The target is a response regulatory domain-containing protein, of which the sequence below may be a single domain.

Target sequence: MRSLKVLILEPDPYQLMALHQMFNAVGIYDVLTSSSLASARRSLAHRAMIDIAICDPLLSGGEGIALIRQLAERQEARAVILLGRAPPGLHSDLEALLQEHELQLLGRLHTPVSAVLMRAMLDSYLMTVRHPARA

Starting minibinder: SDEEIKEVKAQIKYSKKMLKMIEEAMEYIKKNQPDSPDAEAKLEYLKKLYKNYKKKLKKYEEELKKLLQ

The two are predicted to dock like this:
Amino acid sequence: MRSLKVLILEPDPYQLMALHQMFNAVGIYDVLTSSSLASARRSLAHRAMIDIAICDPLLSGGEGIALIRQLAERQEARAVILLGRAPPGLHSDLEALLQEHELQLLGRLHTPVSAVLMRAMLDSYLMTVRHPARA
Amino acid sequence: SDEEIKEVKAQIKYSKKMLKMIEEAMEYIKKNQPDSPDAEAKLEYLKKLYKNYKKKLKKYEEELKKLLQ
């Protein structure tokens, strides 16, 4: 099984480092870190499809929503983890967008990130990859 | 073996990236949040983490030298 490739969009340098370290702690080292939408777009332009993207949909300037929409519409990621809390209406809209474009929603995480929840989401993703007919 | 060399080189790369990210986090806190209630605790945690990744980097660099002779 090839190593998983993860993209993180997080403007806060401490939180970005903490998320990266958490992925390392669960055995994921191929991590693309971005502190802005522009940086994330450059990483996506120069890389093959990623497995998992993680960002807060409420990032200021609409950058979180813009990234998620791009990933879905251009099929640049296989799955998404939503970071933080979103209003129920926004969460429902994101679920619909993801389903429309067959982009898997692995779940929602809050800071500080739980390793147990992270591993559960990764196991769910790996089950999908091993059994693509059920994705 | 070639796979061992590739894996060790990857771990060196990942460790160097983490060290850079830790440095950036420390700078960010010192410049933008030096008097926040949790700044001292965050900086202490980051210093410990930095030390651990430096040890990891040294270990992998020594391992690479052994593999390359």

All structures and binding effects described here were computed, and none was measured.

## Step 1: Y14F and A25K

In the binder's first helix, Tyr14 rested against the target's Tyr29 and Asp30, and Ala25 against the target's own Tyr14. The Y14F/A25K variant was predicted to be a far worse binder than the starting design. It could not be placed reliably on the target. Phenylalanine removed only a hydroxyl, whereas lysine added length and charge, so A25K seemed the likelier cause, though the two were not separated.

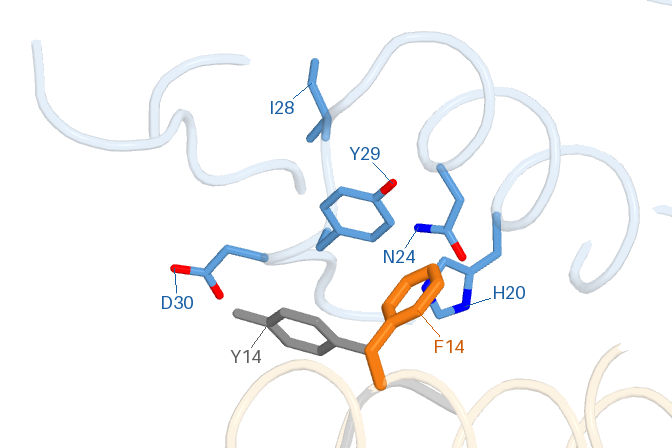
Y14F, overlaid on the earlier pose near the target's Tyr29 and Asp30, with the old side chain gray, the new one orange and target residues blue. These views use one predicted model apiece and draw its polar contacts as dashes; the text counts only contacts that most of the models share.

## Step 2: A25E

This mutation changed only the binder's Ala25, whose methyl group met the target's Tyr14. The binder carrying A25E was predicted to underperform the best design so far by a wide margin. Again no dependable pose emerged. Glutamate probably brought too much bulk and charge to a close contact with an aromatic ring.

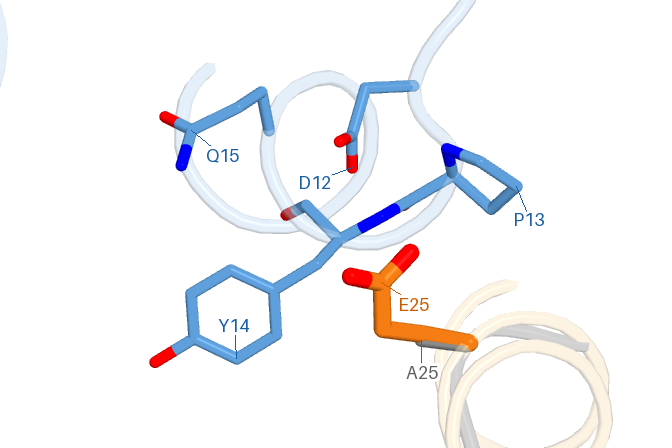
A25E, overlaid on the earlier pose near the target's Asp12, Pro13, Tyr14 and Gln15.

## Step 3: L46M

Leu46, in the binder's second helix, lay against the target's Tyr14 and Met17. What L46M did to predicted binding, relative to the best design so far, was essentially nothing, and it was not kept. Methionine held both contacts, as might be expected of a flexible hydrophobic residue of similar size. Elsewhere, new hydrogen bonds to the target's Asn24 and Gln21 may have offset losses, including the one from binder Lys17 to the target's Val31 backbone.

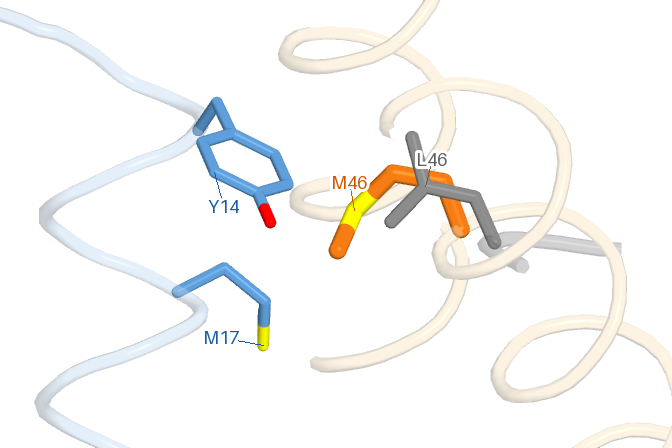
L46M beside the target's Tyr14 and Met17.

## Step 4: D35K and Y53N

The binder's Asp35 sat in a loop without lasting target contact, while Tyr53 in its second helix grazed the target's Gln21 and Asn24. Relative to the best design so far, D35K with Y53N weakened the predicted association. Neither new residue engaged the target consistently. Losing the ring at the interface edge may have mattered, but so may the charge reversal in the loop.

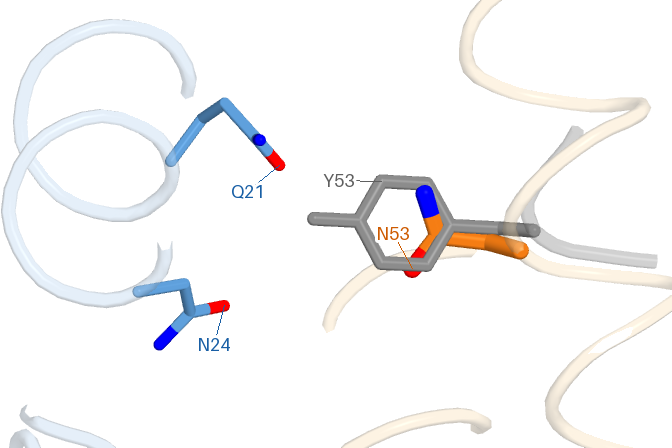
Y53N near the target's Gln21 and Asn24.

## Step 5: Y14S and A25G

These mutations shrank binder Tyr14, which touched the target's Tyr29 and Asp30, and binder Ala25, which touched the target's Tyr14. The variant was predicted to be a much poorer binder than the best design so far. Its position on the target was uncertain. Glycine removes the contacting methyl and tends to destabilize helices, a plausible cause that could not be separated here from the serine's effect.

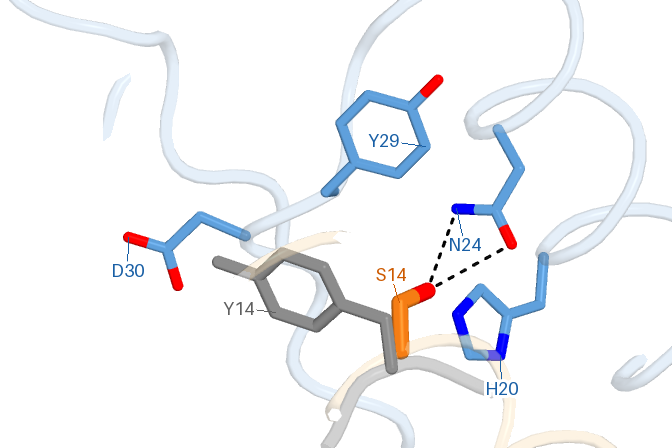
Y14S with the target's His20, Asn24, Tyr29 and Asp30.

## Step 6: A10I

Ala10, early in the binder's first helix, had no persistent contact with the target. The binder carrying A10I was predicted to outperform the best design so far, and took its place. Isoleucine just reached the target's Tyr29, and binder Tyr14 gained a hydrogen bond to that residue's backbone. The larger hydrophobic side chain probably helped settle this end of the helix, although its direct contact was light.

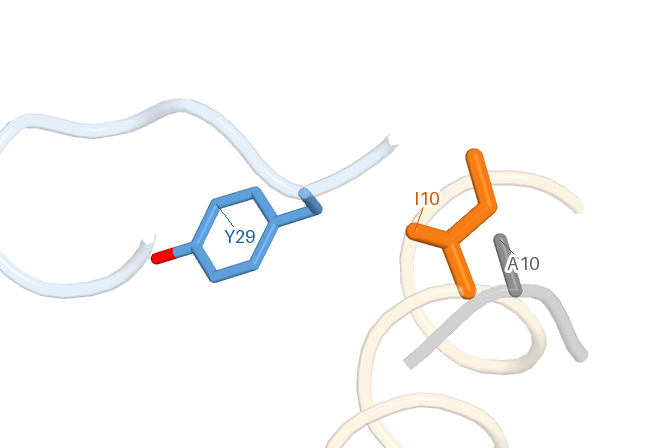
A10I beside the target's Tyr29.

## Step 7: Y14S and M21H

Binder Tyr14 now leaned on the target's Tyr29 and hydrogen-bonded to the backbone at Tyr29 and Asp30. Binder Met21 nestled among the target's Leu16, Met17, His20 and Thr33. The effect of Y14S with M21H was to reduce predicted binding relative to the best design so far.

Ser14 still touched the target's Tyr29 and hydrogen-bonded to its Asn24. His21 formed hydrogen bonds to the target's His20 and Thr33 but lost Leu16, and binder Lys17 let go of Thr33. The new polar contacts may have been poor compensation for methionine's hydrophobic fit.

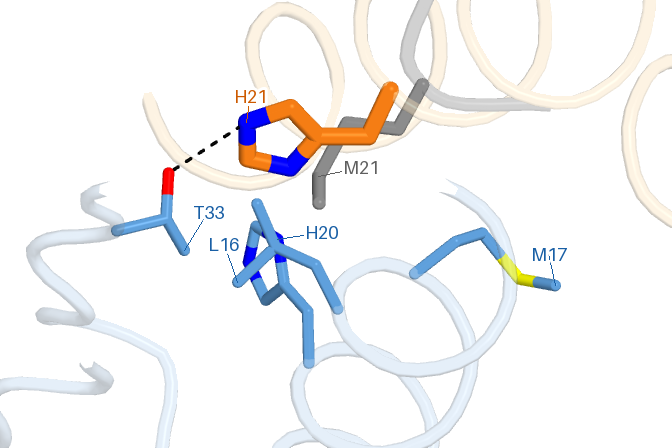
M21H among the target's Leu16, Met17, His20 and Thr33.

## Step 8: A25V and Y53S

Binder Ala25 contacted the target's Tyr14, and binder Tyr53 brushed its Gln21. Relative to the best design so far, A25V with Y53S greatly weakened the predicted association. Val25 touched the target's Pro13, Tyr14 and Met17, while Ser53 made no lasting contact. Farther along, binder Tyr14 and Lys17 lost hydrogen bonds to the target's Tyr29 and Thr33. The branched valine may have wedged the helix out of position despite touching more residues, though Y53S could also have contributed.

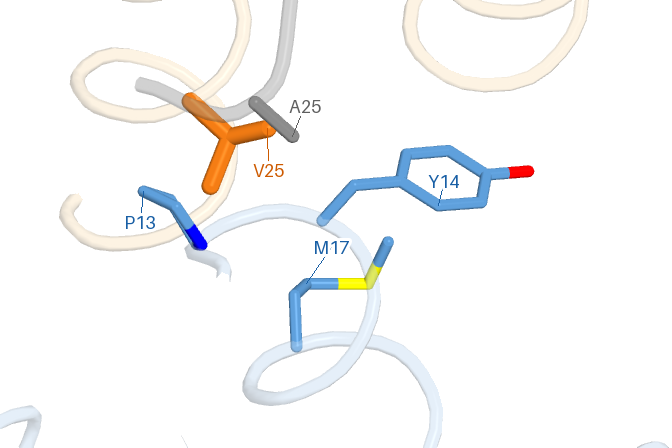
A25V against the target's Pro13, Tyr14 and Met17.

## Step 9: Y14S and M18L

The binder's Tyr14 engaged the target's Tyr29 and Asp30, and its Met18, one turn along, covered the target's Met17, His20 and Gln21. The Y14S/M18L variant was predicted to be a better binder than the best design so far, and both mutations were carried forward.

Ser14 hydrogen-bonded to the target's Asn24 and stayed against Tyr29. Leu18 kept the target's His20 and Gln21 but exchanged Met17 for Asn24. The two neighbors may have fitted around that asparagine together, and neither could be credited alone. The result also suggested that the serine's partners had been the problem in steps 5 and 7.

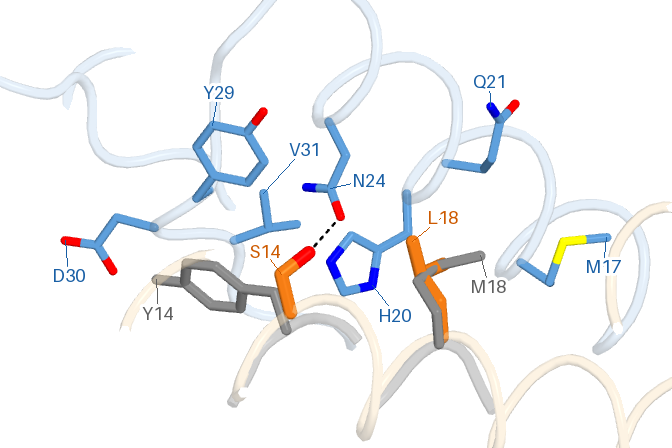
M18L and Y14S with the target's Met17, His20, Gln21, Asn24 and Tyr29.

## Step 10: L46R

This mutation put arginine where binder Leu46 met the target's Tyr14 and Met17. The binder carrying L46R was predicted to fall far short of the best design so far. No trustworthy pose was found. Since methionine had been tolerated, the likely difficulty was a long, charged side chain on a hydrophobic patch.

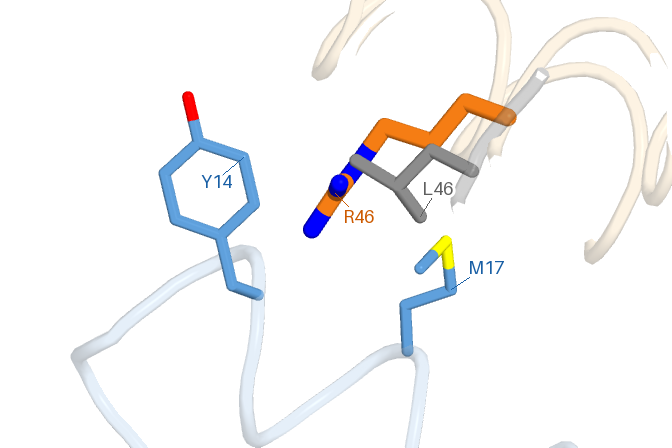
L46R with the target's Tyr14 and Met17.

## Step 11: Q11N and L18F

In the binder's first helix, Gln11 lay against and hydrogen-bonded to the target's Tyr29, while Leu18 touched its His20, Gln21 and Asn24. What Q11N with L18F did to predicted binding was reduce it sharply from the best design so far. The model gave no clear binding position. Asparagine may have been too short, phenylalanine too bulky, or both.

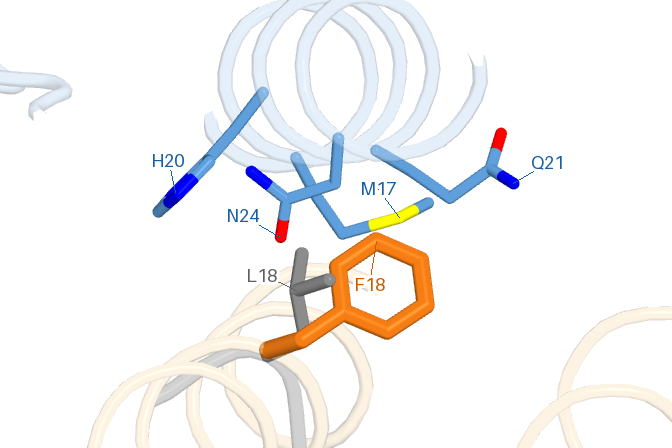
L18F, overlaid on the earlier pose near the target's Met17, His20, Gln21 and Asn24.

## Step 12: L49Q

Leu49, in the binder's second helix, touched the target's Met17. Relative to the best design so far, L49Q left the predicted association about the same, and it was not adopted. Gln49 and binder Tyr45 both gained hydrogen bonds to the target's Gln21, while the Met17 contact was lost, as was that between binder Ala25 and target Tyr14. With both polar and hydrophobic partners nearby, this position apparently allowed an even trade.

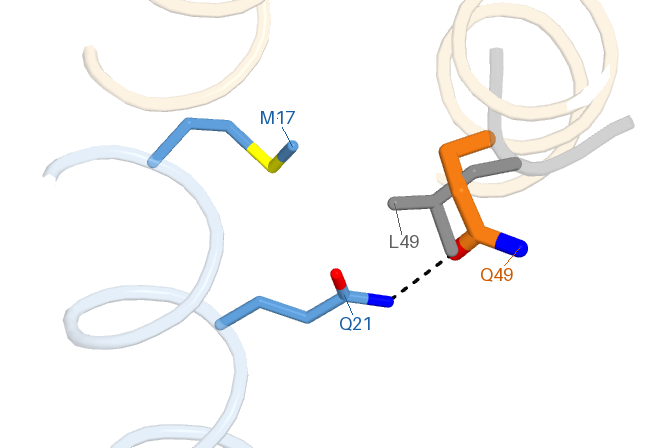
L49Q near the target's Met17 and Gln21.

## Step 13: Q11W and M21Y

Large aromatics replaced binder Gln11, the hydrogen-bond partner of the target's Tyr29, and binder Met21, which sat among its Leu16, Met17, His20 and Thr33. The variant was predicted to be a far weaker binder than the best design so far. It had no credible pose. A rigid tyrosine may not have fitted where methionine could bend, but the tryptophan was also a possible cause.

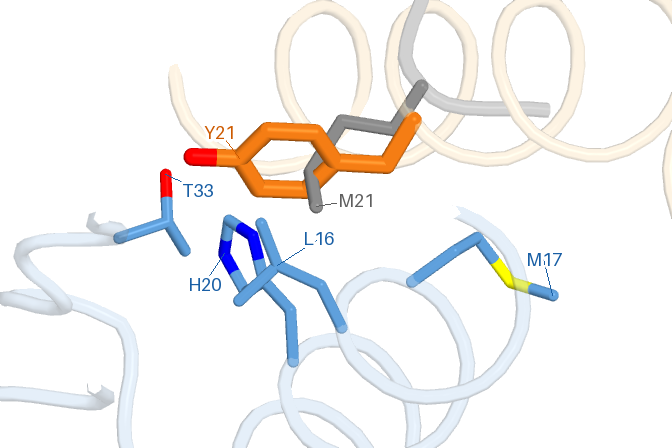
M21Y, overlaid on the earlier pose among the target's Leu16, Met17, His20 and Thr33.

## Step 14: I10Y and Q11N

Binder Ile10 and Gln11 both rested on the target's Tyr29, with the glutamine adding a hydrogen bond. The binder carrying I10Y and Q11N was predicted to underperform the best design so far severely. Its placement was unresolved. Changing both residues probably upset the fit around that tyrosine, with neither one's share established.

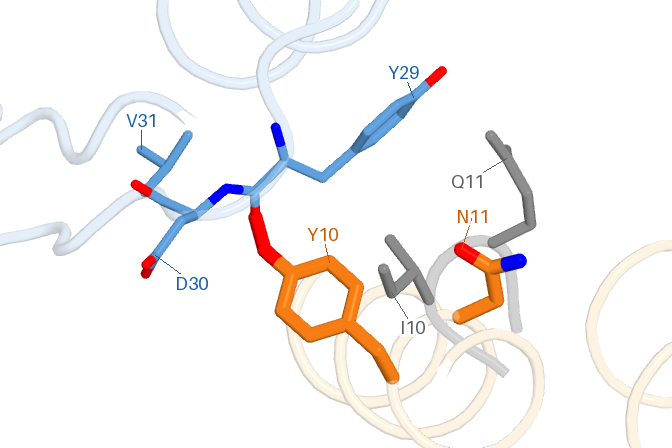
I10Y and Q11N near the target's Tyr29, Asp30 and Val31.

## Step 15: Q11N

Here binder Gln11, with its contact and hydrogen bond to the target's Tyr29, was shortened by one carbon without any other change. The effect of Q11N on predicted binding was a large drop from the best design so far.

Asn11 still touched the target's Tyr29 but made no hydrogen bond to it. Binder Lys13 came close to the target's like-charged Arg47, binder Leu49 left Met17, and binder Ser14 gained a hydrogen bond to His20. Shorter reach and asparagine's weaker preference for helices may have shifted the binder. This mutation alone could have accounted for the losses in steps 11 and 14.

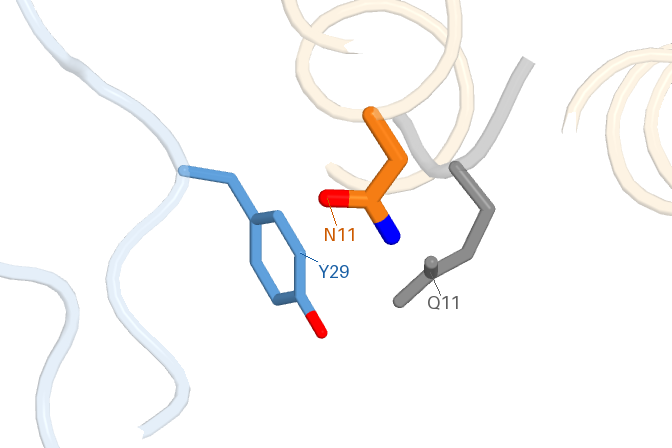
Q11N beside the target's Tyr29.

## Step 16: K17Q and S36Y

Lys17, in the binder's first helix, lay against the target's His20 and hydrogen-bonded to the backbone of Val31 in a strand. Ser36, in the binder's loop, had no regular target contact. Relative to the best design so far, K17Q with S36Y strengthened the predicted association, and both were kept.

Gln17 stayed on the target's His20 and hydrogen-bonded to Thr33 instead of Val31. Tyr36 reached the target's Asp12, resting against it and forming a hydrogen bond. Binder Ser14 also gained a hydrogen bond to His20, and binder Ile29 met the target's Tyr14. Either the neutral amide or the added loop contact could have driven the gain. Binder Gln11 lost its hydrogen bond to Tyr29, suggesting that this bond alone did not explain step 15.

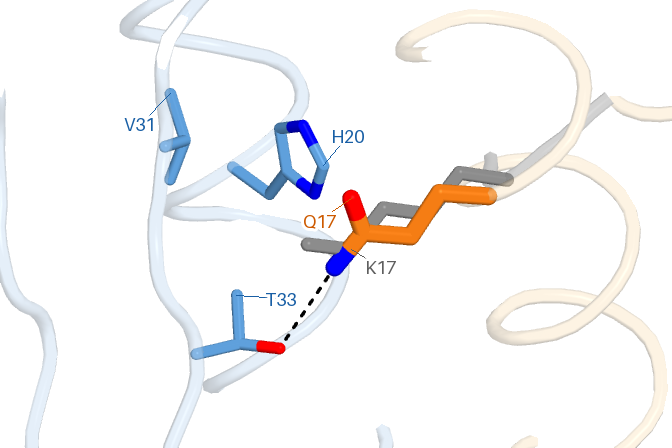
K17Q with the target's His20, Val31 and Thr33.

## Step 17: M21H and L49R

Binder Met21 contacted the target's Leu16, Met17, His20 and Thr33, and binder Leu49 now touched its Met17 and Gln21. The M21H/L49R variant was predicted to be a worse binder than the best design so far. As in step 7, His21 hydrogen-bonded to the target's His20 and Thr33 but lost Leu16. Arg49 gave up the target's Met17 and, along with binder Tyr53, hydrogen-bonded to Gln21. The repeated pattern pointed to the histidine, although it was never tested alone.

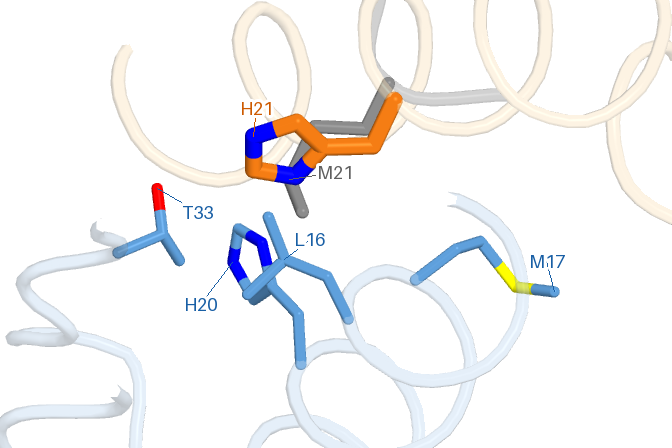
M21H with the target's Leu16, Met17, His20 and Thr33.

## Step 18: L18F and Y28H

In the binder's first helix, Leu18 covered the target's His20, Gln21 and Asn24, and Tyr28 lay on its Pro13. The binder carrying L18F and Y28H was predicted to trail the best design so far by a long way. His28 kept the proline contact, while Phe18 traded the target's Asn24 for Met17. Binder Ser14 and Gln17 lost their hydrogen bonds to His20 and Thr33, and binder Ile22 lost Met17. These losses around position 18 suggested crowding by phenylalanine, without ruling out Y28H.

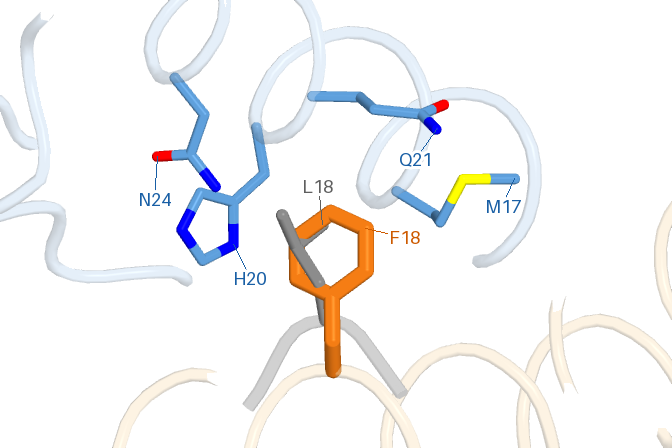
L18F against the target's Met17, His20, Gln21 and Asn24.

## Step 19: L46Y

This mutation placed an aromatic ring where binder Leu46 touched the target's Tyr14 and Met17. What L46Y did to predicted binding, relative to the best design so far, was reduce it greatly. The complex could not be modelled with confidence. Taken with the methionine and arginine results, this suggested room for only a medium-sized, nonpolar side chain.

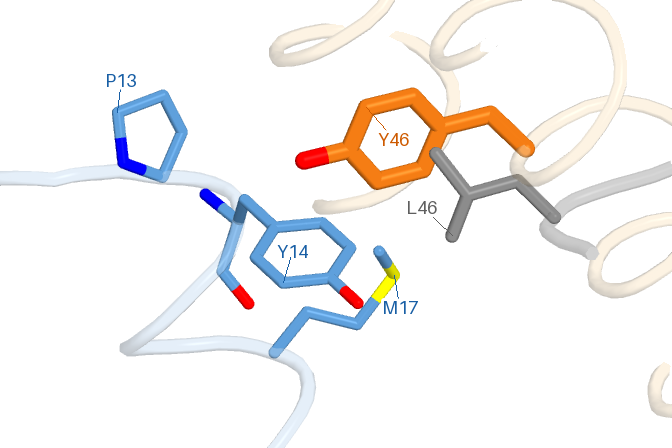
L46Y near the target's Pro13, Tyr14 and Met17.

## The resulting design and what the predictions favor

The best design overall came from step 16 and carried A10I, Y14S, K17Q, M18L and S36Y. It was predicted to bind far better than the starting design, with a confidently modelled interface.

Final sequence: SDEEIKEVKIQIKSSKQLLKMIEEAMEYIKKNQPDYPDAEAKLEYLKKLYKNYKKKLKKYEEELKKLLQ

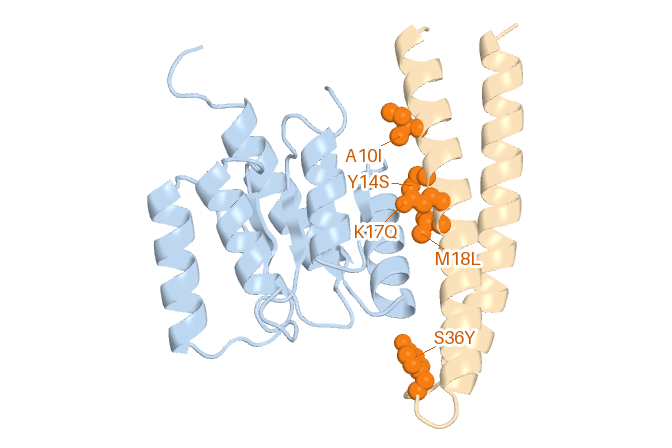
The whole final complex, with the target pale blue, the binder pale orange and the side chains that differ from the start as orange spheres.

The predictions favor a close, mostly hydrophobic fit over the target's Pro13, Tyr14, Leu16 and Met17. On the binder, that means flexible methionine at 21, alanine at 25, and leucine or methionine at 46, supported by Ile22, Tyr28 and Ile29. Every replacement at 21 or 25 fared worse, though only A25E was tested alone.

Around the target's His20, Asn24 and Thr33, they favor binder Leu18 beside two neutral hydrogen-bonding residues, Ser14 and Gln17. The target's Tyr29 is best served by binder Ile10 and Gln11, and its Asp12 offers a contact for binder Tyr36. Of the retained mutations, only A10I showed its predicted benefit in isolation. Binder position 49 accepts leucine or glutamine, and Tyr53 is worth keeping, since both variants that shortened it lost ground.

The clearest things to avoid in the binder are glutamate at 25, arginine or tyrosine at 46, and asparagine at 11. Paired mutations also argue against aromatic rings at 18 and 21. Across the hydrophobic center, the predictions favor side chains of the right size and shape over added bulk or extra hydrogen bonds.